The target is the tellurite resistance protein TerB from Bacteroidota.

Target sequence: MFYEELYGELGKLFYYLAAVDGKVHPSEKESLIKLIHQNWEPIESSKDKFGSNQADIIDFSFEYEEEEGFEENEWESFESFYHANRSKFTPGLISNILKTSEAIAASYRKTNKKEQEVLDRMIKLFKS

Starting binder sequence: MRRRRLRFRRLYRELRRLFASFSRNPRAAALLRFIEYFYRRYGPEEFARRLGIFRRIFRRFLA

Co-folded model of the target and the binder:
């Protein structure tokens, strides 16, 4: 249950980051897909009854937000989820989230000011 | 409330059965689990308002 909810919120968070400057670049989406495979699928239990990796929920959640469009409250949703589940956010999990976020922000070109502000907000949140 | 929650459970069960018949698609279960996550997180009213988005994703996935 926690990981299904986490993956849903992560898709929202990563879309928020990728879209904060107005447009999701194809390289950011490609980077997310690669990072899901590399960094998130190994963490997820492979015992899904349909043979799928639940970490792929991140991709569908991101795709949903892409269809919905950018919303200012996407950050607040993740912030609320973090606080409600703070004890489940291990240092390894937090490190993986930050690693993925930094790669998304850098995937087309150097991180811009708006993306850096989101990264700084994430760092501050995880220290709280 | 109760009526919408029971309607979602029935719909979700039907979708699971349909996706099981396409059992070789490894992403089918993840899509269903994302739909379940959304319903649990935001409730039946918000789910109903966003059915158009879910239908578009579902059609793209099945095409």
């Amino acid at each position: 249950m926690f990981y299904e909810e986490l993956y849903g919120e992560l898709g929202k968070l990563f879309y928020y980051l990728a879209a904060v400057d107005g447009k999701v670049h194809p390289s950011e989406k490609e980077s997310l897909i690669k990072l899901i495979h590399q960094n998130w699928e190994p963490i997820e239990s492979s015992k899904d009854k349909f043979g799928s990796n639940q970490a792929d929920i991140i991709d569908f959640s991101f795709e949903y937000e892409e269809e919905e469009g950018f919303e200012e409250n996407e950050w607040e949703s993740f912030e609320s989820f973090y606080h409600a589940n703070r004890s489940k956010f291990t240092p390894g999990l937090i490190s993986n989230i930050l690693k993925t976020s930094e790669a998304i922000a850098a995937s087309y070109r150097k991180t811009n000011k708006k993306e850096q502000e989101v990264l700084d907000r994430m760092i501050k949140l995880f220290k709280s | 409330m109760r009526r919408r929650r029971l309607r979602f459970r029935r719909l979700y069960r039907e979708l699971r059965r349909l996706f099981a018949s396409f059992s070789r698609n490894p992403r089918a279960a993840a899509l269903l689990r994302f739909i379940e996550y959304f319903y649990r997180r935001y409730g039946p009213e918000e789910f109903a308002r966003r059915l158009g988005i879910f239908r578009r994703i579902f059609r793209r996935f099945l095409a």

Nothing was tested at the bench: all structures and effects on binding are a model's predictions.

## Mutant 1: A29->V and Y42->G

The binder edits A29->V and Y42->G were predicted to hurt binding. In the starting binder, A29 of helix 2 lay against target F50, while Y42 hydrogen-bonded to target K12 and S77. Glycine cannot supply that hydroxyl and tends to loosen helices, but the mutant could not be placed reliably, so the cause was uncertain. The start remained the working design, meaning the best so far.

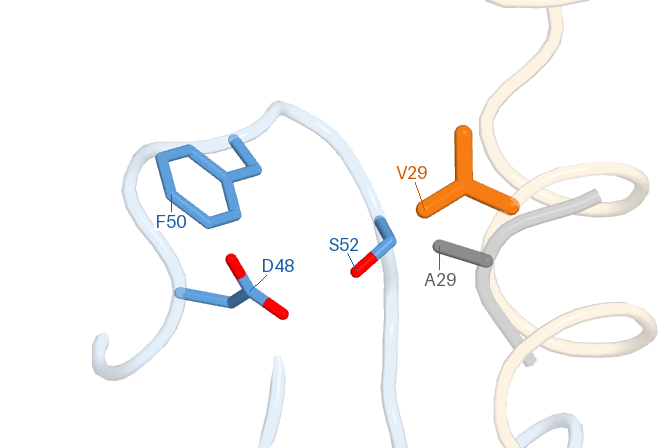
A29->V near target D48, F50 and S52, with the old side chain gray, the new one orange and target residues blue. Dashes in these pictures mark polar contacts in a single prediction; a bond that most other predictions lack is treated as absent in the text.

## Mutant 2: P26->F and R27->E

With P26->F and R27->E, predicted binding was probably looser than in the working design. In helix 2, the backbone of P26 had hydrogen-bonded to target S52, and R27 had paired with target D59 and rested on target F60. No dependable binding arrangement emerged, though glutamate facing an acidic patch would plausibly be repelled. Both edits were dropped.

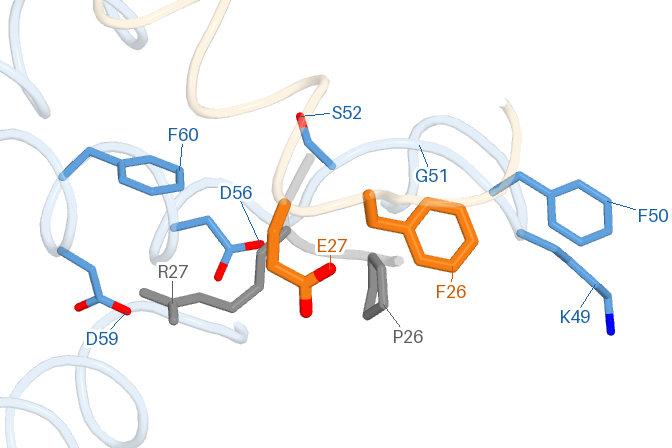
P26->F and R27->E near target S52, D56, D59 and F60.

## Mutant 3: P26->K and E46->R

Carrying P26->K and E46->R, the binder improved in predicted binding and became the working design. K26 gave up the backbone hydrogen bond and only grazed target S52. Position 46, in helix 3, had no lasting contact before or after, although binder I57 now reached target F60. These contacts explained little; added positive charge may have suited the acidic target surface.

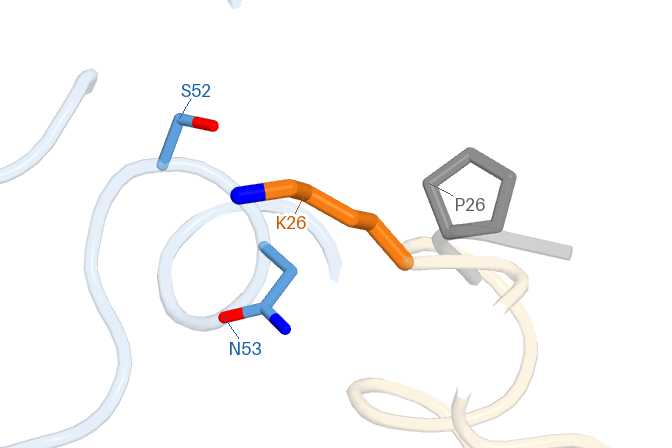
P26->K beside target S52 and N53.

## Mutant 4: F34->E and R41->L

With F34->E and R41->L, the modelled interaction lost much of its strength, and the working design stood. Binder F34, in the middle of helix 2, had nestled among target I57, F60, S61 and Y64. Binder R41 had formed a salt bridge with target E9 and a hydrogen bond with target S77. The mutant's placement was unreliable, but either putting a charge in a largely nonpolar patch or removing one from a salt bridge could have been costly.

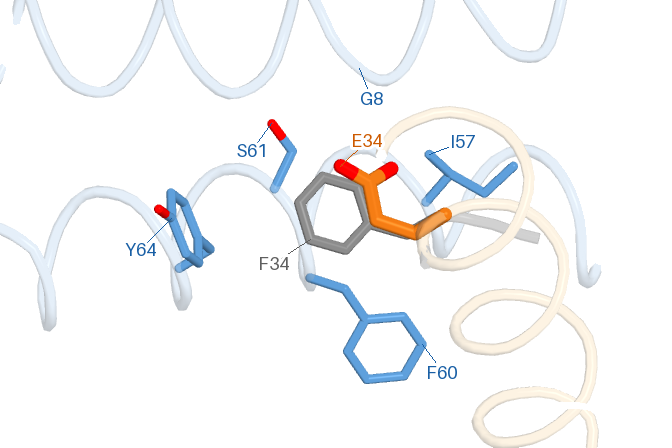
F34->E laid onto the earlier design's pose, among target I57, F60, S61 and Y64.

## Mutant 5: R27->K and A29->R

Swapped into the working design, R27->K and A29->R greatly boosted predicted binding, and both were kept. Binder A29 had by now lost steady contact, whereas R29 lay along target D48 and F50, forming a salt bridge with D48 and a hydrogen bond with target S52. Binder K27 retained the arginine's bridge to target D56 but let go of D59 and F60, and binder K26 also paired with D56. Anchoring this end of helix 2 to the acidic loop and its neighboring helix probably helped, though neither edit was tried alone.

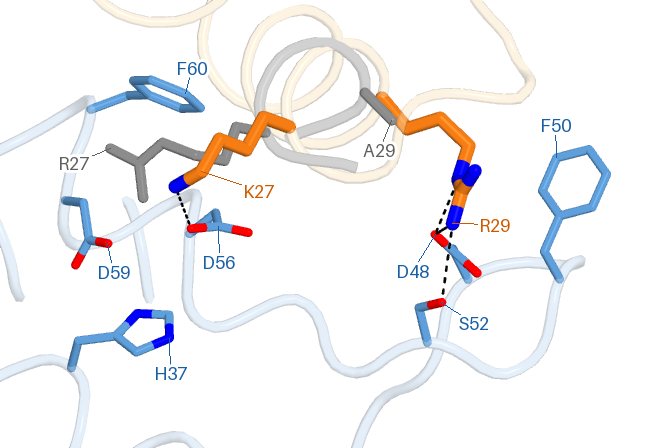
A29->R and R27->K near target D48, F50, S52, D56, D59 and F60.

## Mutant 6: R50->H and F61->Y

The binder with R50->H and F61->Y, both in helix 3, was a weaker predicted hit and was set aside. H50 still met target Y64, but a hydrogen bond replaced the salt bridge to target E68, as suits a shorter, mostly neutral side chain. Y61 kept the phenylalanine's contacts with target F60 and E63 and added a hydrogen bond to E63. That bond evidently did not offset the losses, which included binder K26's bridge to target D56.

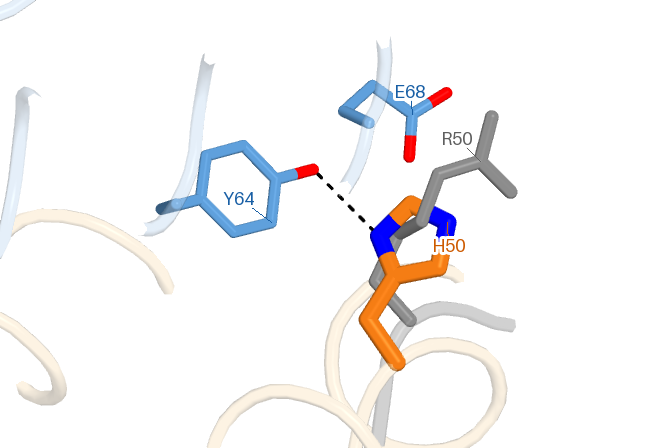
R50->H beside target Y64 and E68.

## Mutant 7: I53->A and F54->L

The I53->A and F54->L edits were predicted to hurt binding badly and were discarded. Both helix 3 positions still touched target Y64, and position 53 shifted from target E67 to E68. Smaller side chains probably covered the Y64 ring less fully, a reminder that a contact can survive while offering less surface.

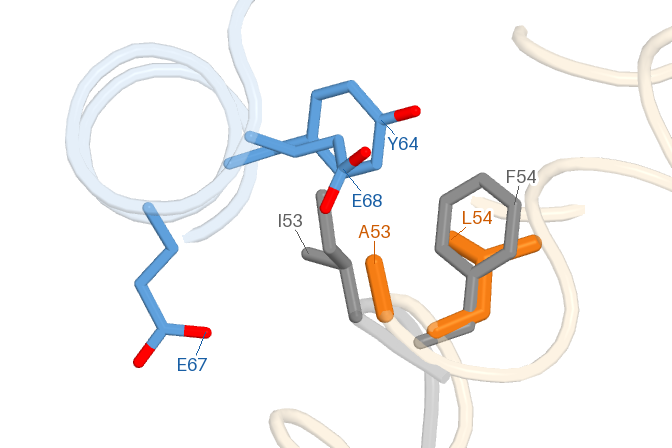
I53->A and F54->L near target Y64, E67 and E68.

## Mutant 8: R33->G and R50->H

With R33->G and R50->H, predicted binding was probably far looser, so the working design stayed. Binder R33 had stretched from helix 2 across target E4 and I57, whereas glycine merely brushed target D48 and F50. H50 again exchanged the salt bridge with target E68 for a hydrogen bond. Binder K26 also lost target S52, N53 and D56, suggesting that the start of helix 2 had shifted.

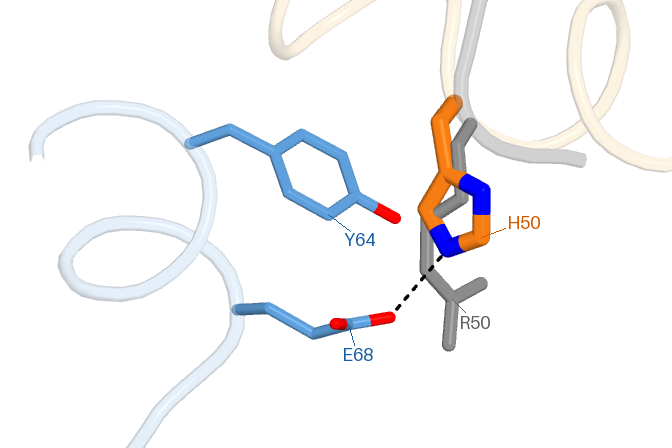
R50->H next to target Y64 and E68.

## Mutant 9: F8->E and F61->Y

Carrying F8->E and F61->Y, the binder was severely impaired in predicted binding and was not retained. Position 8, in helix 1, had no steady target contact with either residue, and Y61 again hydrogen-bonded to target E63. Elsewhere, binder K26 lost target N53 and D56, and binder R29 lost its bond to target S52. Glutamate may have disturbed the binder's own hydrophobic packing, but the contacts did not establish this.

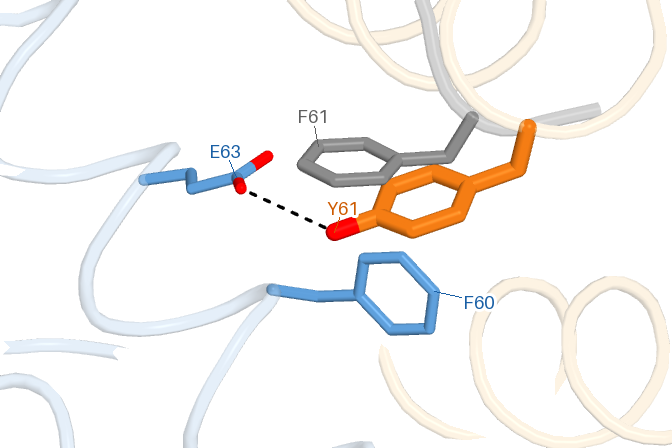
F61->Y beside target F60 and E63.

## Mutant 10: I35->G and F61->Y

With I35->G and F61->Y, the computed interaction weakened sharply, leaving the working design in place. Neither I35 nor G35 held the target, and Y61 behaved as before. However, the salt bridges from binder K26 and R29 to target D56 and D48 disappeared. A glycine within helix 2 may have unsettled the scaffold presenting those residues.

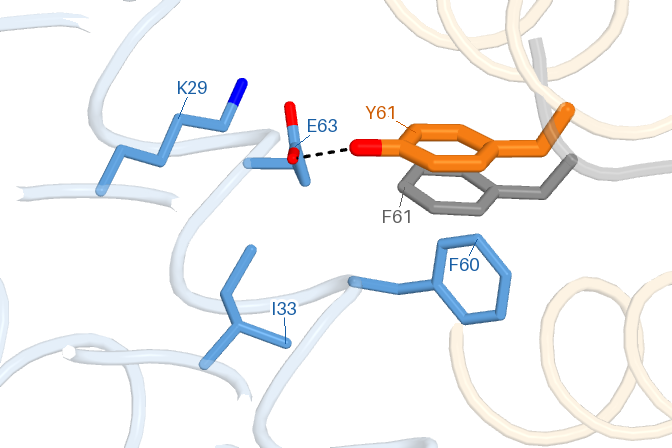
F61->Y with target K29, I33, F60 and E63.

## Mutant 11: R41->K and R50->K

Introduced together, R41->K and R50->K boosted predicted binding, giving a new working design. Binder K41 preserved the salt bridge to target E9 and the hydrogen bond to target S77. Binder K50 still lay on target Y64 and paired with target E68, although it lost the hydrogen bond to Y64. Unlike histidine, lysine retained both reach and a full positive charge. The contacts did not explain why the lysines outperformed the arginines.

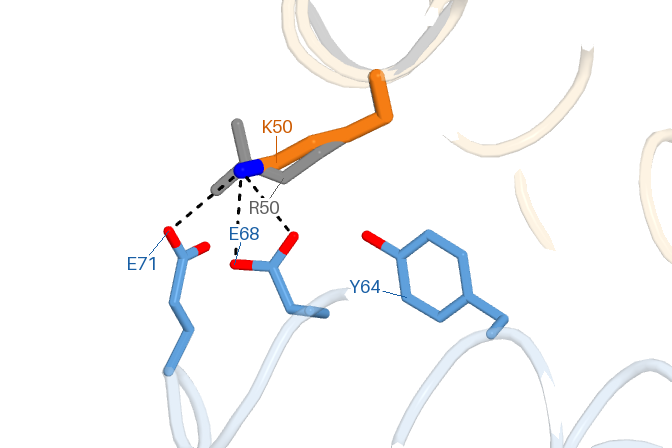
R50->K near target Y64, E68 and E71.

## Mutant 12: R33->G and F61->Y

The binder with R33->G and F61->Y made a weaker predicted hit and was rejected. Position 33 again lost target E4 and I57, while Y61 gained its bond to target E63. Binder K26 came away from its partners, and binder R16 approached target F50 and the like-charged K49. Both shifts echoed mutant 8, pointing to the shared glycine as their likely source.

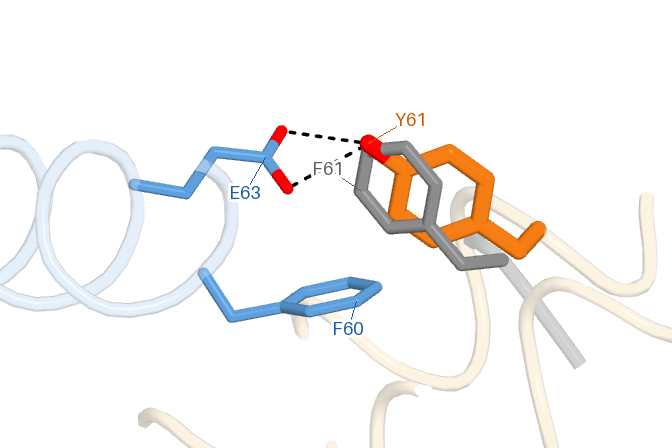
F61->Y next to target F60 and E63.

## Mutant 13: K26->P and F34->Y

The K26->P and F34->Y edits were predicted to hurt binding and were not carried forward. Restoring proline removed the contacts with target S52 and N53 and the salt bridge to target D56. Binder Y34 kept target F60, S61 and Y64 and also reached target I57, but its hydroxyl found no hydrogen-bond partner on the target. Losing the lysine was a plausible cause, though a partly buried hydroxyl could also have contributed.

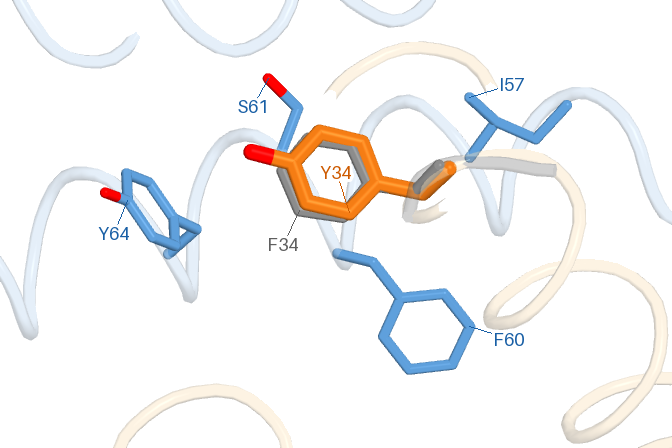
F34->Y among target I57, F60, S61 and Y64.

## Mutant 14: K50->H and I57->M

With K50->H and I57->M, predicted binding was probably much looser than in the working design, which was kept. H50 touched target Y64 and hydrogen-bonded to target E68, again without a salt bridge. In helix 3, M57 met target F60, E63 and Y64 just as isoleucine had. The lost charge pair may have mattered, as may the exchange of a compact, branched side chain for a flexible one.

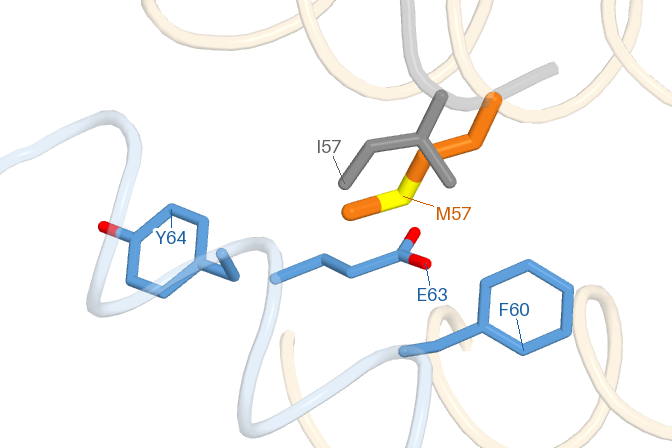
I57->M against target F60, E63 and Y64.

## Mutant 15: R33->G and F58->Y

Carrying R33->G and F58->Y, the binder was heavily impaired in predicted binding and was discarded. G33 made no lasting target contact, and position 58 in helix 3 made none with either ring. Binder K26 lost target S52 and D56, and binder K27 slipped off target F60. Every mutant with G33 had fallen behind, suggesting a need for arginine's reach or helix support, although a second edit was always present.

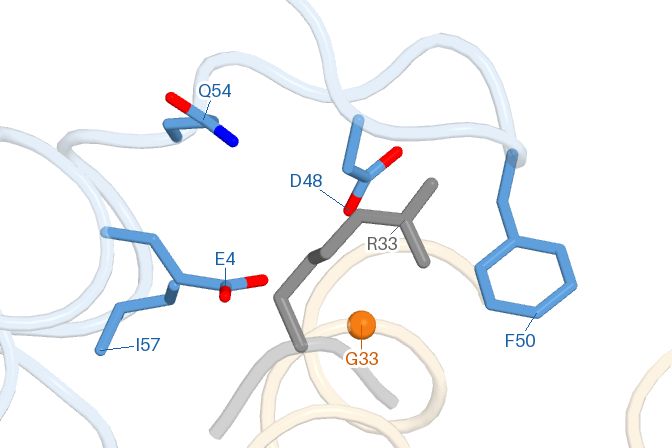
R33->G near target E4, D48, F50, Q54 and I57.

## Mutant 16: I57->M and F61->Y

With I57->M and F61->Y, the modelled interaction lost considerable strength, and neither edit was adopted. M57 retained target F60, E63 and Y64, while Y61 hydrogen-bonded to E63 but no longer lay against it. Farther away, binder R33 gained target D48 and S52, while binder K26 lost target D56 and binder R29 lost its bond to S52. Small changes in helix 3 may thus have altered how helix 2 sat.

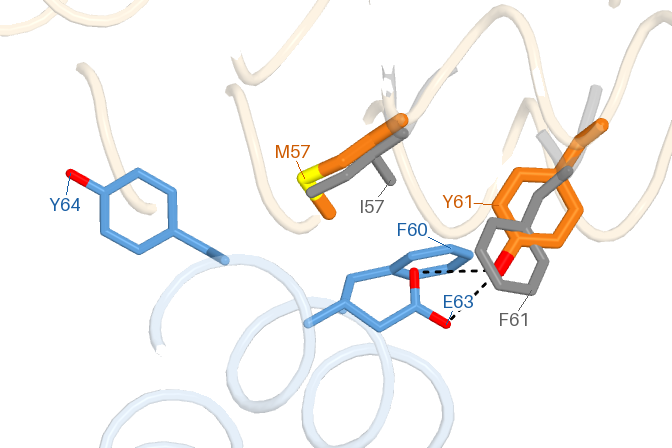
I57->M and F61->Y against target F60, E63 and Y64.

## Mutant 17: K50->H and F61->Y

Placed in the working design, K50->H and F61->Y strongly impaired predicted binding and were dropped. H50 hydrogen-bonded to target Y64 and E68, and Y61 to target E63, but the salt bridges from binder positions 50 and 26 were gone. As in mutant 6, which had the same pair of residues, new hydrogen bonds apparently could not make up for lost charge pairs.

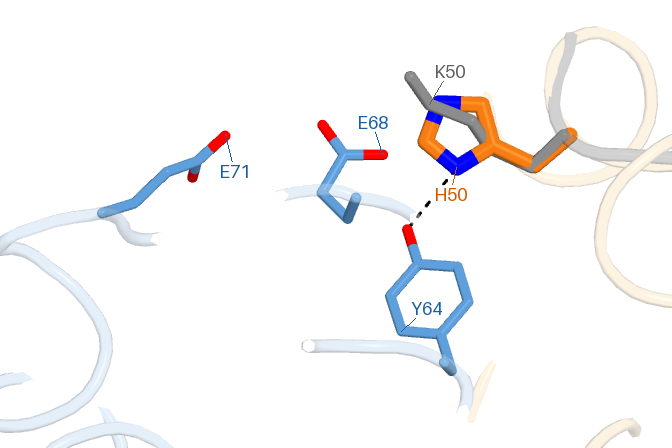
K50->H near target Y64, E68 and E71.

## What the target wants

The best design was mutant 11, with far better predicted binding than the start. It carried P26->K, R27->K, A29->R, R41->K, E46->R and R50->K.

Final binder sequence: MRRRRLRFRRLYRELRRLFASFSRNKKARALLRFIEYFYRKYGPERFARKLGIFRRIFRRFLA

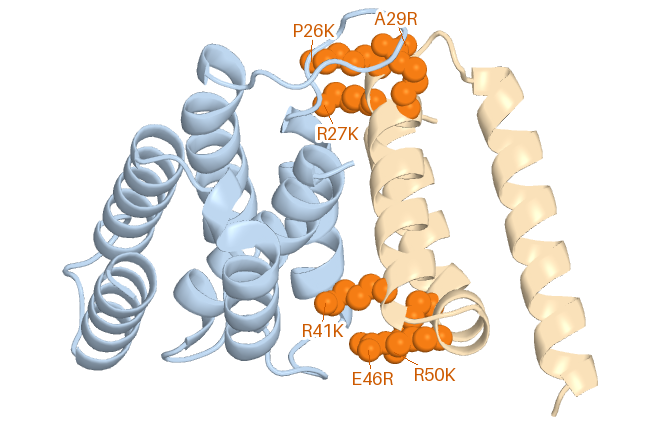
The whole final complex, with the target pale blue, the binder pale orange and side chains that differ from the start as orange spheres.

The predictions favored a nonpolar center surrounded by positive charge. Target F60 and Y64 were covered by binder A30, L31, F34 and F38 in helix 2 and I53, F54, I57 and F61 in helix 3. Phenylalanine was preferred at 34, 54 and 61, and isoleucine at 53 and 57.

Around that center, the favored side chains were long and basic: binder K26 and K27 for target D56, R29 for target D48, K41 for target E9 and K50 for target E68. Binder R33 spanned target E4 and I57. Binder R56 and R60 paired with the acidic patch at target E63 and E67, and binder Y37 and Y42 hydrogen-bonded to target E9 and K12, respectively.

Because edits came in pairs, the warnings about single residues are inferences. The predictions argued against glycine in helix 2, glutamate at binder positions 8, 27 or 34, histidine at 50, and smaller side chains over target Y64. They also disfavored methionine at 57 and tyrosine at 61, even though the latter added a hydrogen bond.